Mutating a nanobody against a death-on-curing family toxin

The site on this target, a death-on-curing family toxin of a type II toxin-antitoxin system from an unclassified Candidatus Dependentiae bacterium, posed a mixed chemical problem. Its helices presented nonpolar side chains among polar ones, and a neighbouring loop offered backbone groups and a lysine. A binder had to cover the oily surface without stranding polar groups away from water. All structures and binding effects here are model predictions, and experiments might show otherwise.

Target sequence: MTKSIKFLQAKEILEIHKNIIETYGGALGIRSNHLFLSAIAQPEFKIQNKYVHKNIYLMTAAYLFHLIKNHPFVDGNKRTSVASALLFLTINKTKINITEKQLTELSLKTATTKITKEKIAAILKK

Starting nanobody (VHH): QVQLVESGGGSVQAGGSLRLSCAASGKPLFGRPVGWFRQAPGKEREGVAALHSLLGLTYYADSVKGRFTVSLDNAKNTVYLQMNSLKPEDTALYYCAASKRLSGVTLRPEEYDYWGQGTQVTVSA

Computed backbone of the complex, before any changes:
């Protein structure tokens, strides 16, 4: 039996953002709704009825990459992006071994370099 | 290492309320799965409630939905179980637990790595 992939809804990511701002501080809110919606649409994007991101790790990388690069929130973009990636893995029952330190390093690298989604996915799969 | 210490157990009449606390030291609970489990005499340990505060996830066993509420006070690094409308069937030794992992949250005890010693809850008819 093949189970379908569960993608994140905007309200779930906004709840994560709220939790992060309440815990770590900063300004709550979306800087650009357009950039937010664009970012969260990427993981489930299809061409010719096939997912562009062809496995769960690439889809997870797409959440991390596009939320970080699009920078849609006033504050907490890296933390919200990491937590969204973790939520996606969690609701799809996919375990990863990455440590909190490695995730922090990965999110910073994603924000500051031209790392590809394929490289991010490879790091997550380890 | 995470050390967990439960408190707040006791005896109460059916229909009453209790609030269990689980104070954690070592690492923050905010970014990891935390759960409450219970074991009645002659029964297997079962999941009662689980929480991942960062991810906004909460799960409850069907037997406690609507009566029990799990929450985290991040400033105190303490997880609570508010137990309302208590029934004799809720009588058990209650444990809190936390996972080493950052993702995943379940009511399955084998997914948890750190455990407290438990606090007794007794509900009389």
């Amino acid at each position: 039996m093949t189970k379908s992939i569960k993608f994140l809804q905007a309200k779930e990511i906004l709840e994560i953002h709220k939790n992060i701002i309440e815990t770590y501080g900063g300004a709550l809110g979306i800087r650009s709704n357009h950039l937010f919606l664009s970012a969260i649409a990427q993981p489930e994007f299809k061409i010719q009825n096939k997912y562009v991101h062809k496995n769960i790790y690439l889809m997870t990388a797409a959440y991390l990459f596009h939320l970080i690069k699009n920078h849609p929130f006033v504050d907490g973009n890296k933390r919200t992006s990491v937590a969204s990636a973790l939520l996606f893995l969690t609701i799809n029952k996919t375990k990863i071994n990455i440590t909190e330190k490695q995730l922090t390093e990965l999110s910073l690298k994603t924000a500051t370099t031209k790392i590809t989604k394929e490289k991010i996915a490879a790091i997550l799969k380890k | 290492q995470v050390q967990l210490v439960e408190s707040g157990g006791g005896s109460v009449q059916a229909g009453g309320s209790l609030r269990l606390s689980c104070a954690a030291s070592g690492k923050p609970l905010f970014g990891r799965p935390v759960g409450w489990f219970r074991q009645a005499p002659g029964k297997e340990r079962e999941g009662v409630a689980a929480l991942h505060s960062l991810l906004g996830l909460t799960y409850y066993a069907d037997s406690v939905k609507g009566r029990f509420t799990v929450s985290l006070d991040n400033a105190k690094n303490t997880v609570y179980l508010q137990m309302n409308s208590l029934k004799p069937e809720d009588t058990a030794l209650y444990y809190c637990a936390a996972s080493k992992r950052l993702s995943g949250v379940t009511l399955r005890p084998e997914e948890y790595d750190y455990w407290g010693q438990g606090t007794q809850v007794t509900v009389s008819a």

Residues are numbered sequentially along each chain, not by an antibody scheme. Each candidate was made by mutating the template, meaning the best nanobody up to that point.

The first candidate combined T58R in CDR2 with L102Y and S103G in CDR3. T58 had no stable contact, L102 lay against target L86 and E100, and S103 touched target L86. Carrying these mutations, the binder was predicted to bind less well than the template. Y102 kept the leucine's partners, but R58 and G103 found none, and binder G104 lost its backbone hydrogen bond to target T90. Glycine may have loosened the loop, although the effects could not be separated.

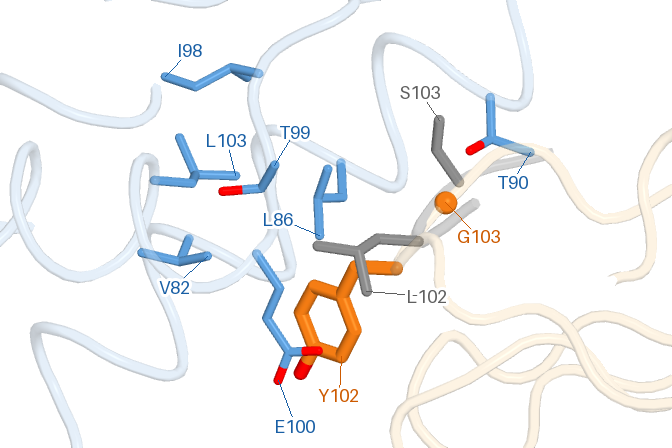
L102Y and S103G near target L86, T90 and E100, with old side chains gray, new ones orange and target residues blue. In every panel, a dashed line is a polar contact in that particular model; the text goes by what most predictions agree on, which may be fewer bonds.

Next came G31L in CDR1, H52A in CDR2, and G104V and R108D in CDR3. Of the old residues only G104 had a steady contact, its bond to target T90. The computed consequence for complex formation was a large loss. The nanobody could not be placed reliably on the target, so no particular mutation could be blamed.

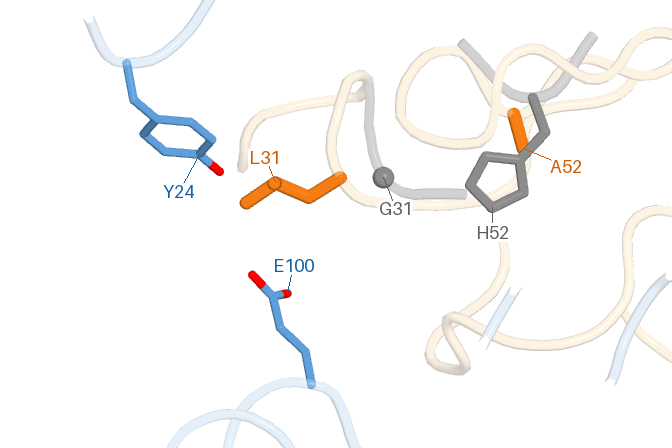
G31L and H52A with target Y24 and E100.

L55M changed a CDR2 leucine that nestled against A83, L86 and L87 on a target helix. With it introduced, predicted affinity fell sharply, and no trustworthy complex emerged. Methionine is also nonpolar, but it is longer, unbranched and more flexible, which suggested that this patch depended on shape as well as oiliness.

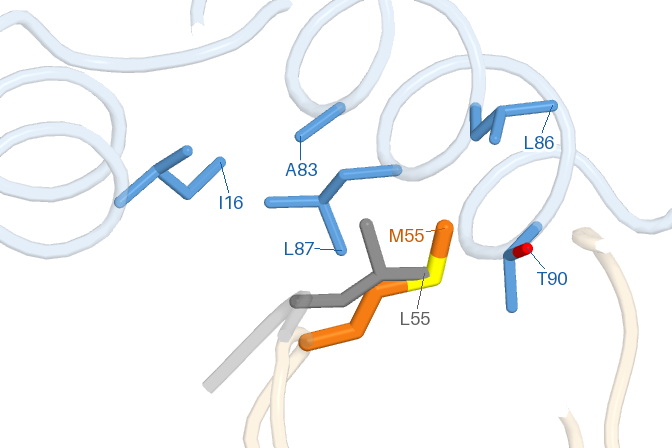
L55M among target A83, L86 and L87.

L55E put a carboxylate in place of the same leucine, facing target A83, L86 and L87. It greatly weakened modelled binding and left the binding mode uncertain. Besides giving up leucine's shape, it would probably have buried a charge among side chains unable to compensate for the lost water.

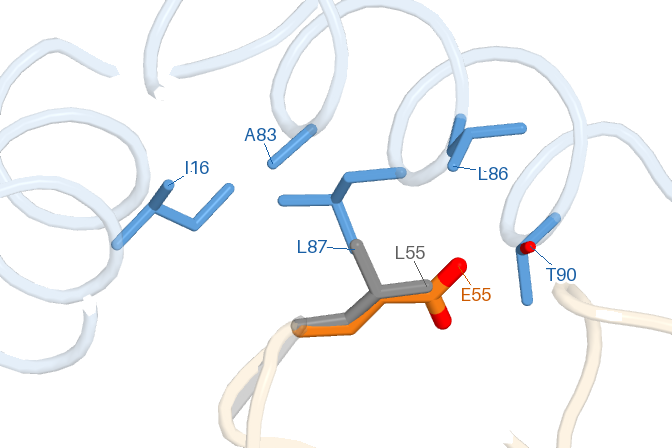
L55E, laid onto the template's pose, beside target A83, L86 and L87.

L54G removed the neighbouring side chain, which touched target I20 and A83 while its backbone hydrogen-bonded to target N19. In this variant, predicted recognition was far poorer than in the template, with no dependable placement. Glycine could in principle make the same backbone bond, so the likelier costs were lost nonpolar contact and a floppier loop.

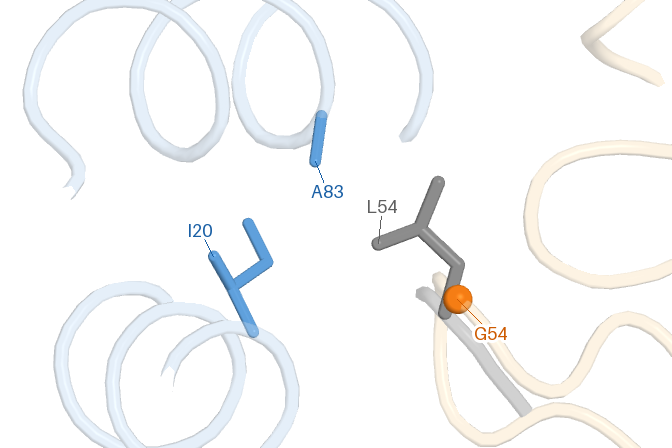
L54G with target I20 and A83.

V105Y enlarged a CDR3 residue that only grazed target T90. Carrying it, the binder was about unchanged in predicted binding, and the template was kept. The tyrosine also just brushed T90, while binder L57 lost its contact with that threonine. Position 105 seemed to lie at the rim, where a ring had room but little to gain.

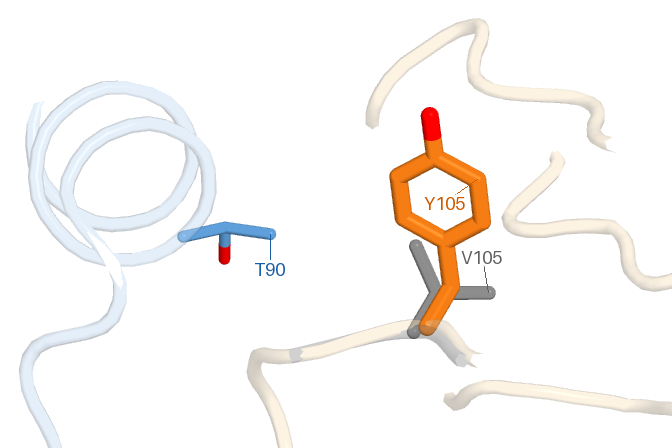
V105Y beside target T90.

L54Y placed an aromatic ring where leucine had met target I20 and A83 and bonded through its backbone to target N19. The predicted result was a large loss in complex formation, without a credible bound arrangement. Read alongside the glycine variant, this suggested a space that needed filling but could not take a bulky ring.

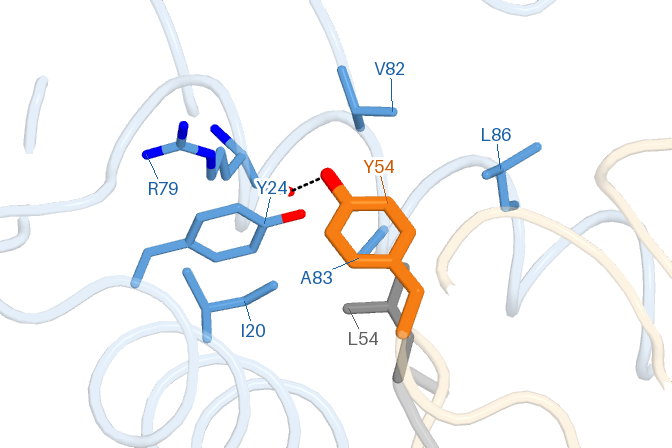
L54Y amid target I20, Y24, A83 and L86.

S103L replaced the small polar CDR3 residue next to target L86. With leucine there, computed affinity dropped steeply. The new side chain reached target I96 as well as L86, but the backbone bonds from binder L54 to target N19 and from binder G104 to target T90 disappeared, as did the salt bridge from binder E111 to target K95. The nonpolar bulk probably shifted the nanobody, so a local contact came at the expense of the wider fit.

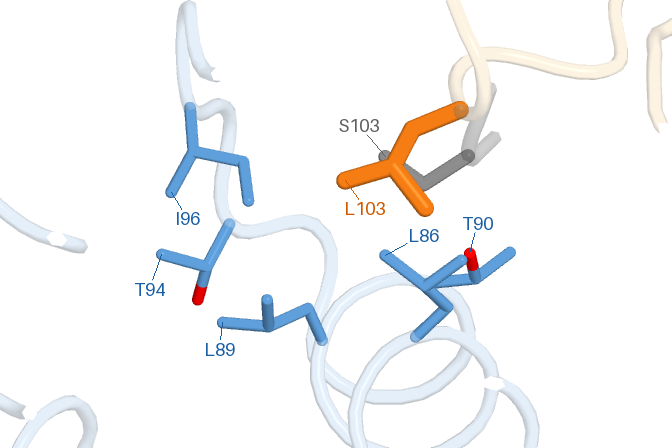
S103L near target L86, T90 and I96.

L57I moved the branch point of a CDR2 side chain resting on target L87 and T90. This severely weakened predicted binding, and the complex could not be modelled with confidence. Isoleucine matches leucine in size but branches next to the backbone, which may have spoiled the loop's conformation or its fit to the helix.

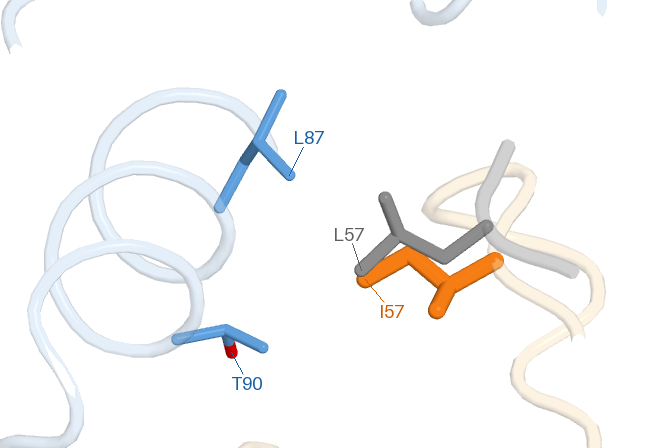
L57I with target L87 and T90.

Another candidate joined F30I, L55P, S103T and G104P. F30 in CDR1 lay across target N19, T23 and Y24, L55 covered the patch around target A83, S103 touched target L86, and G104 bonded to target T90. Modelled recognition was much poorer than in the template, and no clear pose was found. Proline restricts the backbone and lacks an amide hydrogen, so either proline could have distorted its loop, but neither was tested alone.

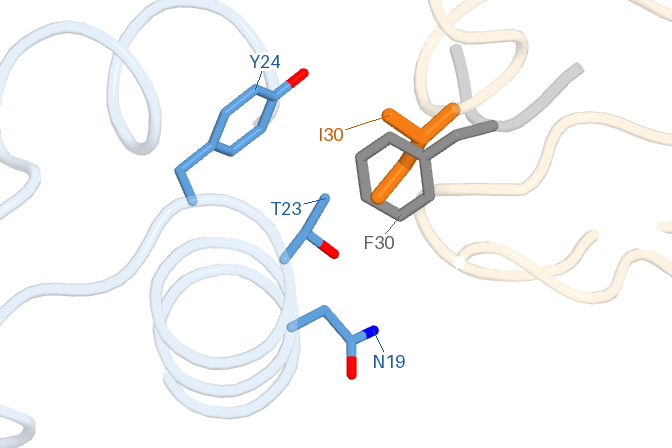
F30I against target N19, T23 and Y24.

E111Y exchanged the CDR3 glutamate that formed a salt bridge with target K95. Carrying it, the binder was impaired in predicted binding. The tyrosine made no lasting contact, and binder L57 slipped off target T90. Losing the negative charge was the likely cause, especially as binder R101 placed a positive charge near the same lysine.

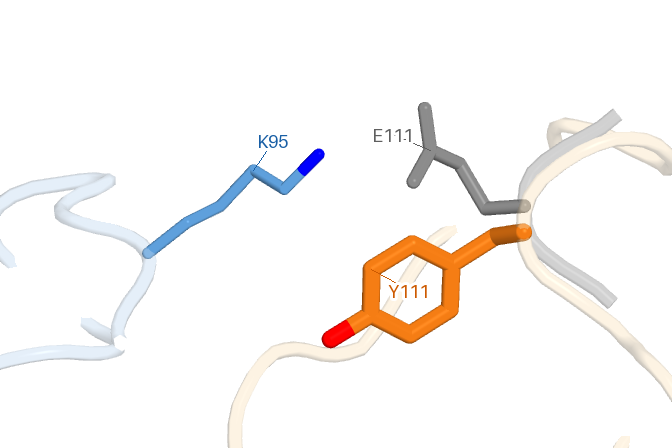
E111Y and target K95.

F30D, L102I and E111Y were then tried together. F30 had covered target N19, T23 and Y24, L102 had touched target L86 and E100, and E111 had paired with target K95. The computed effect on complex formation was a large loss, and the nanobody's position was unresolved. E111Y had been unfavorable alone, and trading a ring for a charge or rebranching the leucine plausibly added to the cost.

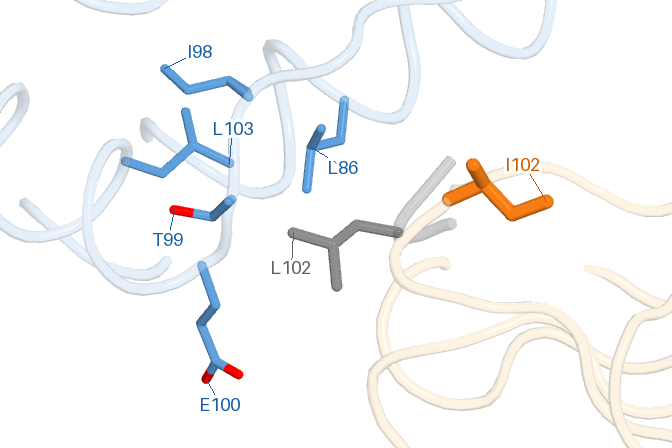
L102I, laid onto the template's pose, near target L86, E100 and L103.

The next candidate carried F30Y, S103N and R108E. F30 rested on target N19, T23 and Y24, S103 touched target L86, and R108 had no regular partner. With these introduced, predicted affinity rose, and this became the template. Y30 stayed against target T23 and Y24 and hydrogen-bonded to T23. N103 kept L86 and bonded to T90 and the backbone of T94 on the target. E108 made no steady contact, binder R101 settled against target K95, and binder S53 and L54 lost their backbone bonds to target N19. The new polar bonds offered a plausible explanation, though no mutation could be credited individually.

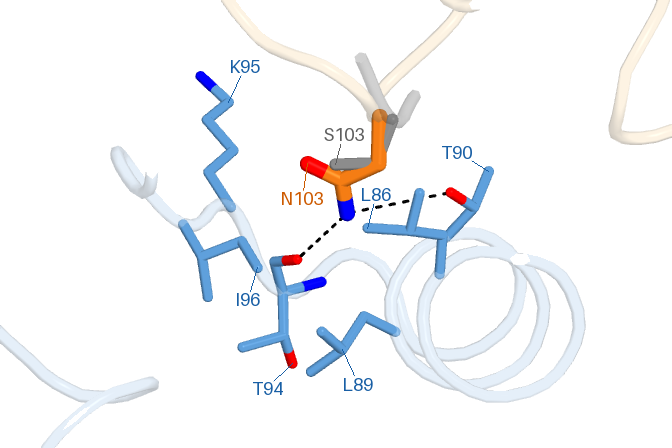
S103N among target L86, T90, T94 and I96.

E111D shortened the acid paired with target K95 by one methylene. It strengthened modelled binding and was carried forward into the template. Aspartate kept the salt bridge, while a bridge from binder R32 to target E100 and the bond from binder G104 to target T90 were lost. A shorter side chain may have held the charge with less freedom of movement, but the contacts did not explain the gain.

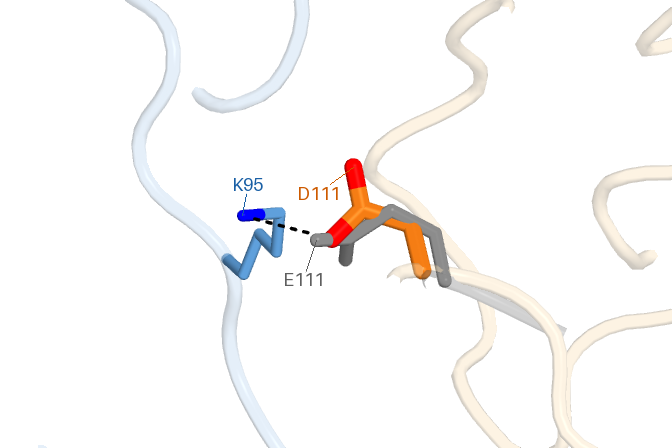
E111D and target K95.

G31T, S53A, G104A and V105L followed. In this template G31 had no stable contact, and the others only skimmed the target: S53 at N19, G104 at T90 and K95, and V105 at T90. Predicted recognition improved, and all four mutations entered the template. T31 touched and hydrogen-bonded to target E100, A104 leaned on target K95, and L105 remained peripheral. Binder Y30 and the backbones of A53 and L54 bonded to target N19, although N103 gave up its bond to target T90. Small side chains replacing glycines may have added contact and steadied the loops, but their separate shares were unknown.

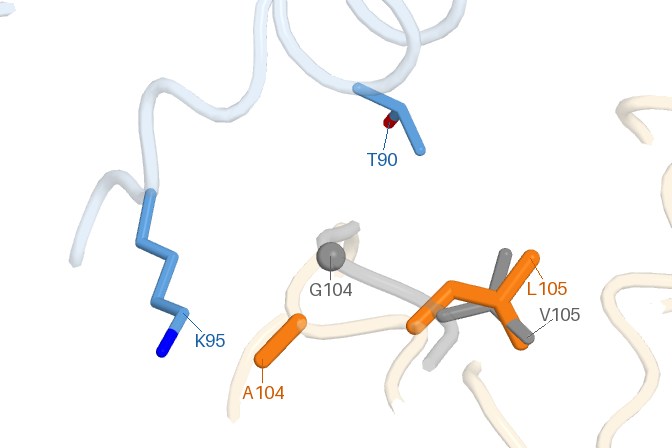
G104A and V105L near target T90 and K95.

L57R, L102V, N103D and L105W came next. L57 lay on target L87 and T90, L102 met target L86 and E100, N103 now bonded to the backbone of target T94 and I96, and L105 grazed target T90. So mutated, the binder was greatly impaired in predicted binding and had no reliable pose. Arginine brought charge to a largely nonpolar contact, and aspartate lacked asparagine's hydrogen-bond donor. Either could have contributed, as could the size changes at 102 and 105.

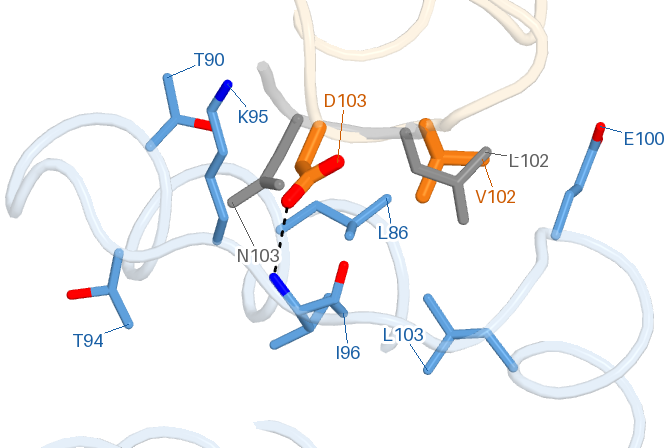
N103D and L102V with target L86, T94, I96 and E100.

Y30W, L54R and N103Q each enlarged an interface residue. Y30 bonded to target N19 and T23 and lay against Y24, L54 met target I20, A83 and N19, and N103 held the target's loop backbone. The predicted outcome for complex formation was a large loss, with no convincing placement. Arginine seemed a poor match for the snug nonpolar space at 54, but the missing hydroxyl at 30 and longer amide at 103 could also have mattered.

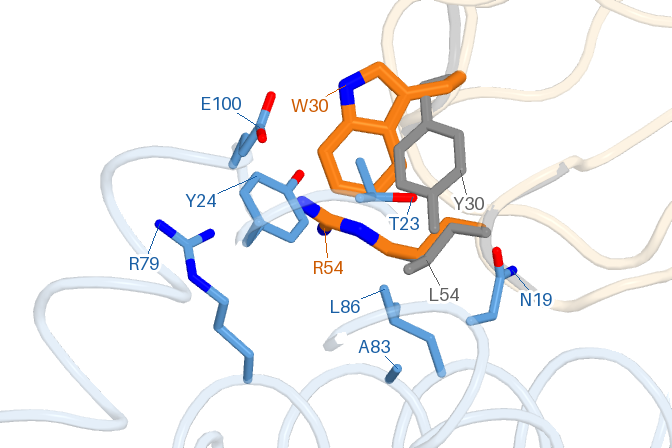
L54R and Y30W, laid onto the template's pose, near target N19, T23, Y24 and A83.

The best design overall carried F30Y, G31T, S53A, S103N, G104A, V105L, R108E and E111D. It was predicted to bind far better than the starting nanobody, with a confidently modelled interface.

Final sequence: QVQLVESGGGSVQAGGSLRLSCAASGKPLYTRPVGWFRQAPGKEREGVAALHALLGLTYYADSVKGRFTVSLDNAKNTVYLQMNSLKPEDTALYYCAASKRLNALTLEPEDYDYWGQGTQVTVSA

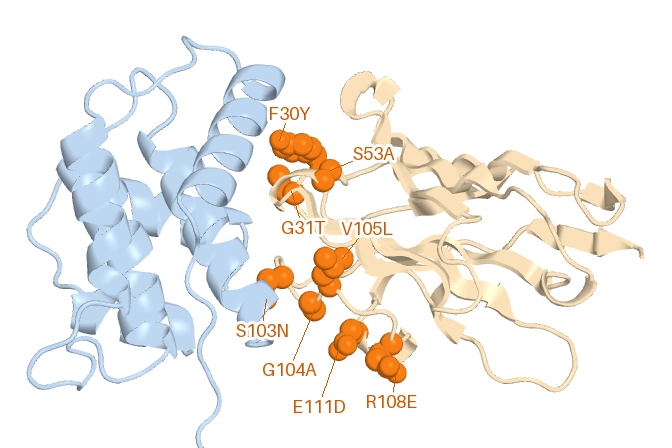
The whole final complex, with the target pale blue, the binder pale orange and side chains that differ from the start as orange spheres.

For this target, the predictions favored a nonpolar core of binder leucines at 54, 55 and 57, covering target I20, A83, L86, L87 and T90. Even methionine at 55 or isoleucine at 57 was strongly disfavored. Leucine also remained at 102, against target L86 and E100, though its replacements were tested only in combination.

Around that core, they favored polar groups with definite partners: tyrosine at 30 for target N19, T23 and Y24, threonine at 31 for target E100, and asparagine at 103 for the target's loop backbone, with alanines at 53 and 104. These all arrived in groups, so their individual value was less certain. The evidence was more direct for an acid at 111 facing target K95, preferably aspartate, while position 105 appeared tolerant. The changes to avoid, by these predictions, were resizing, reshaping or charging the CDR2 leucines, putting nonpolar bulk at 103, and removing the negative charge at 111.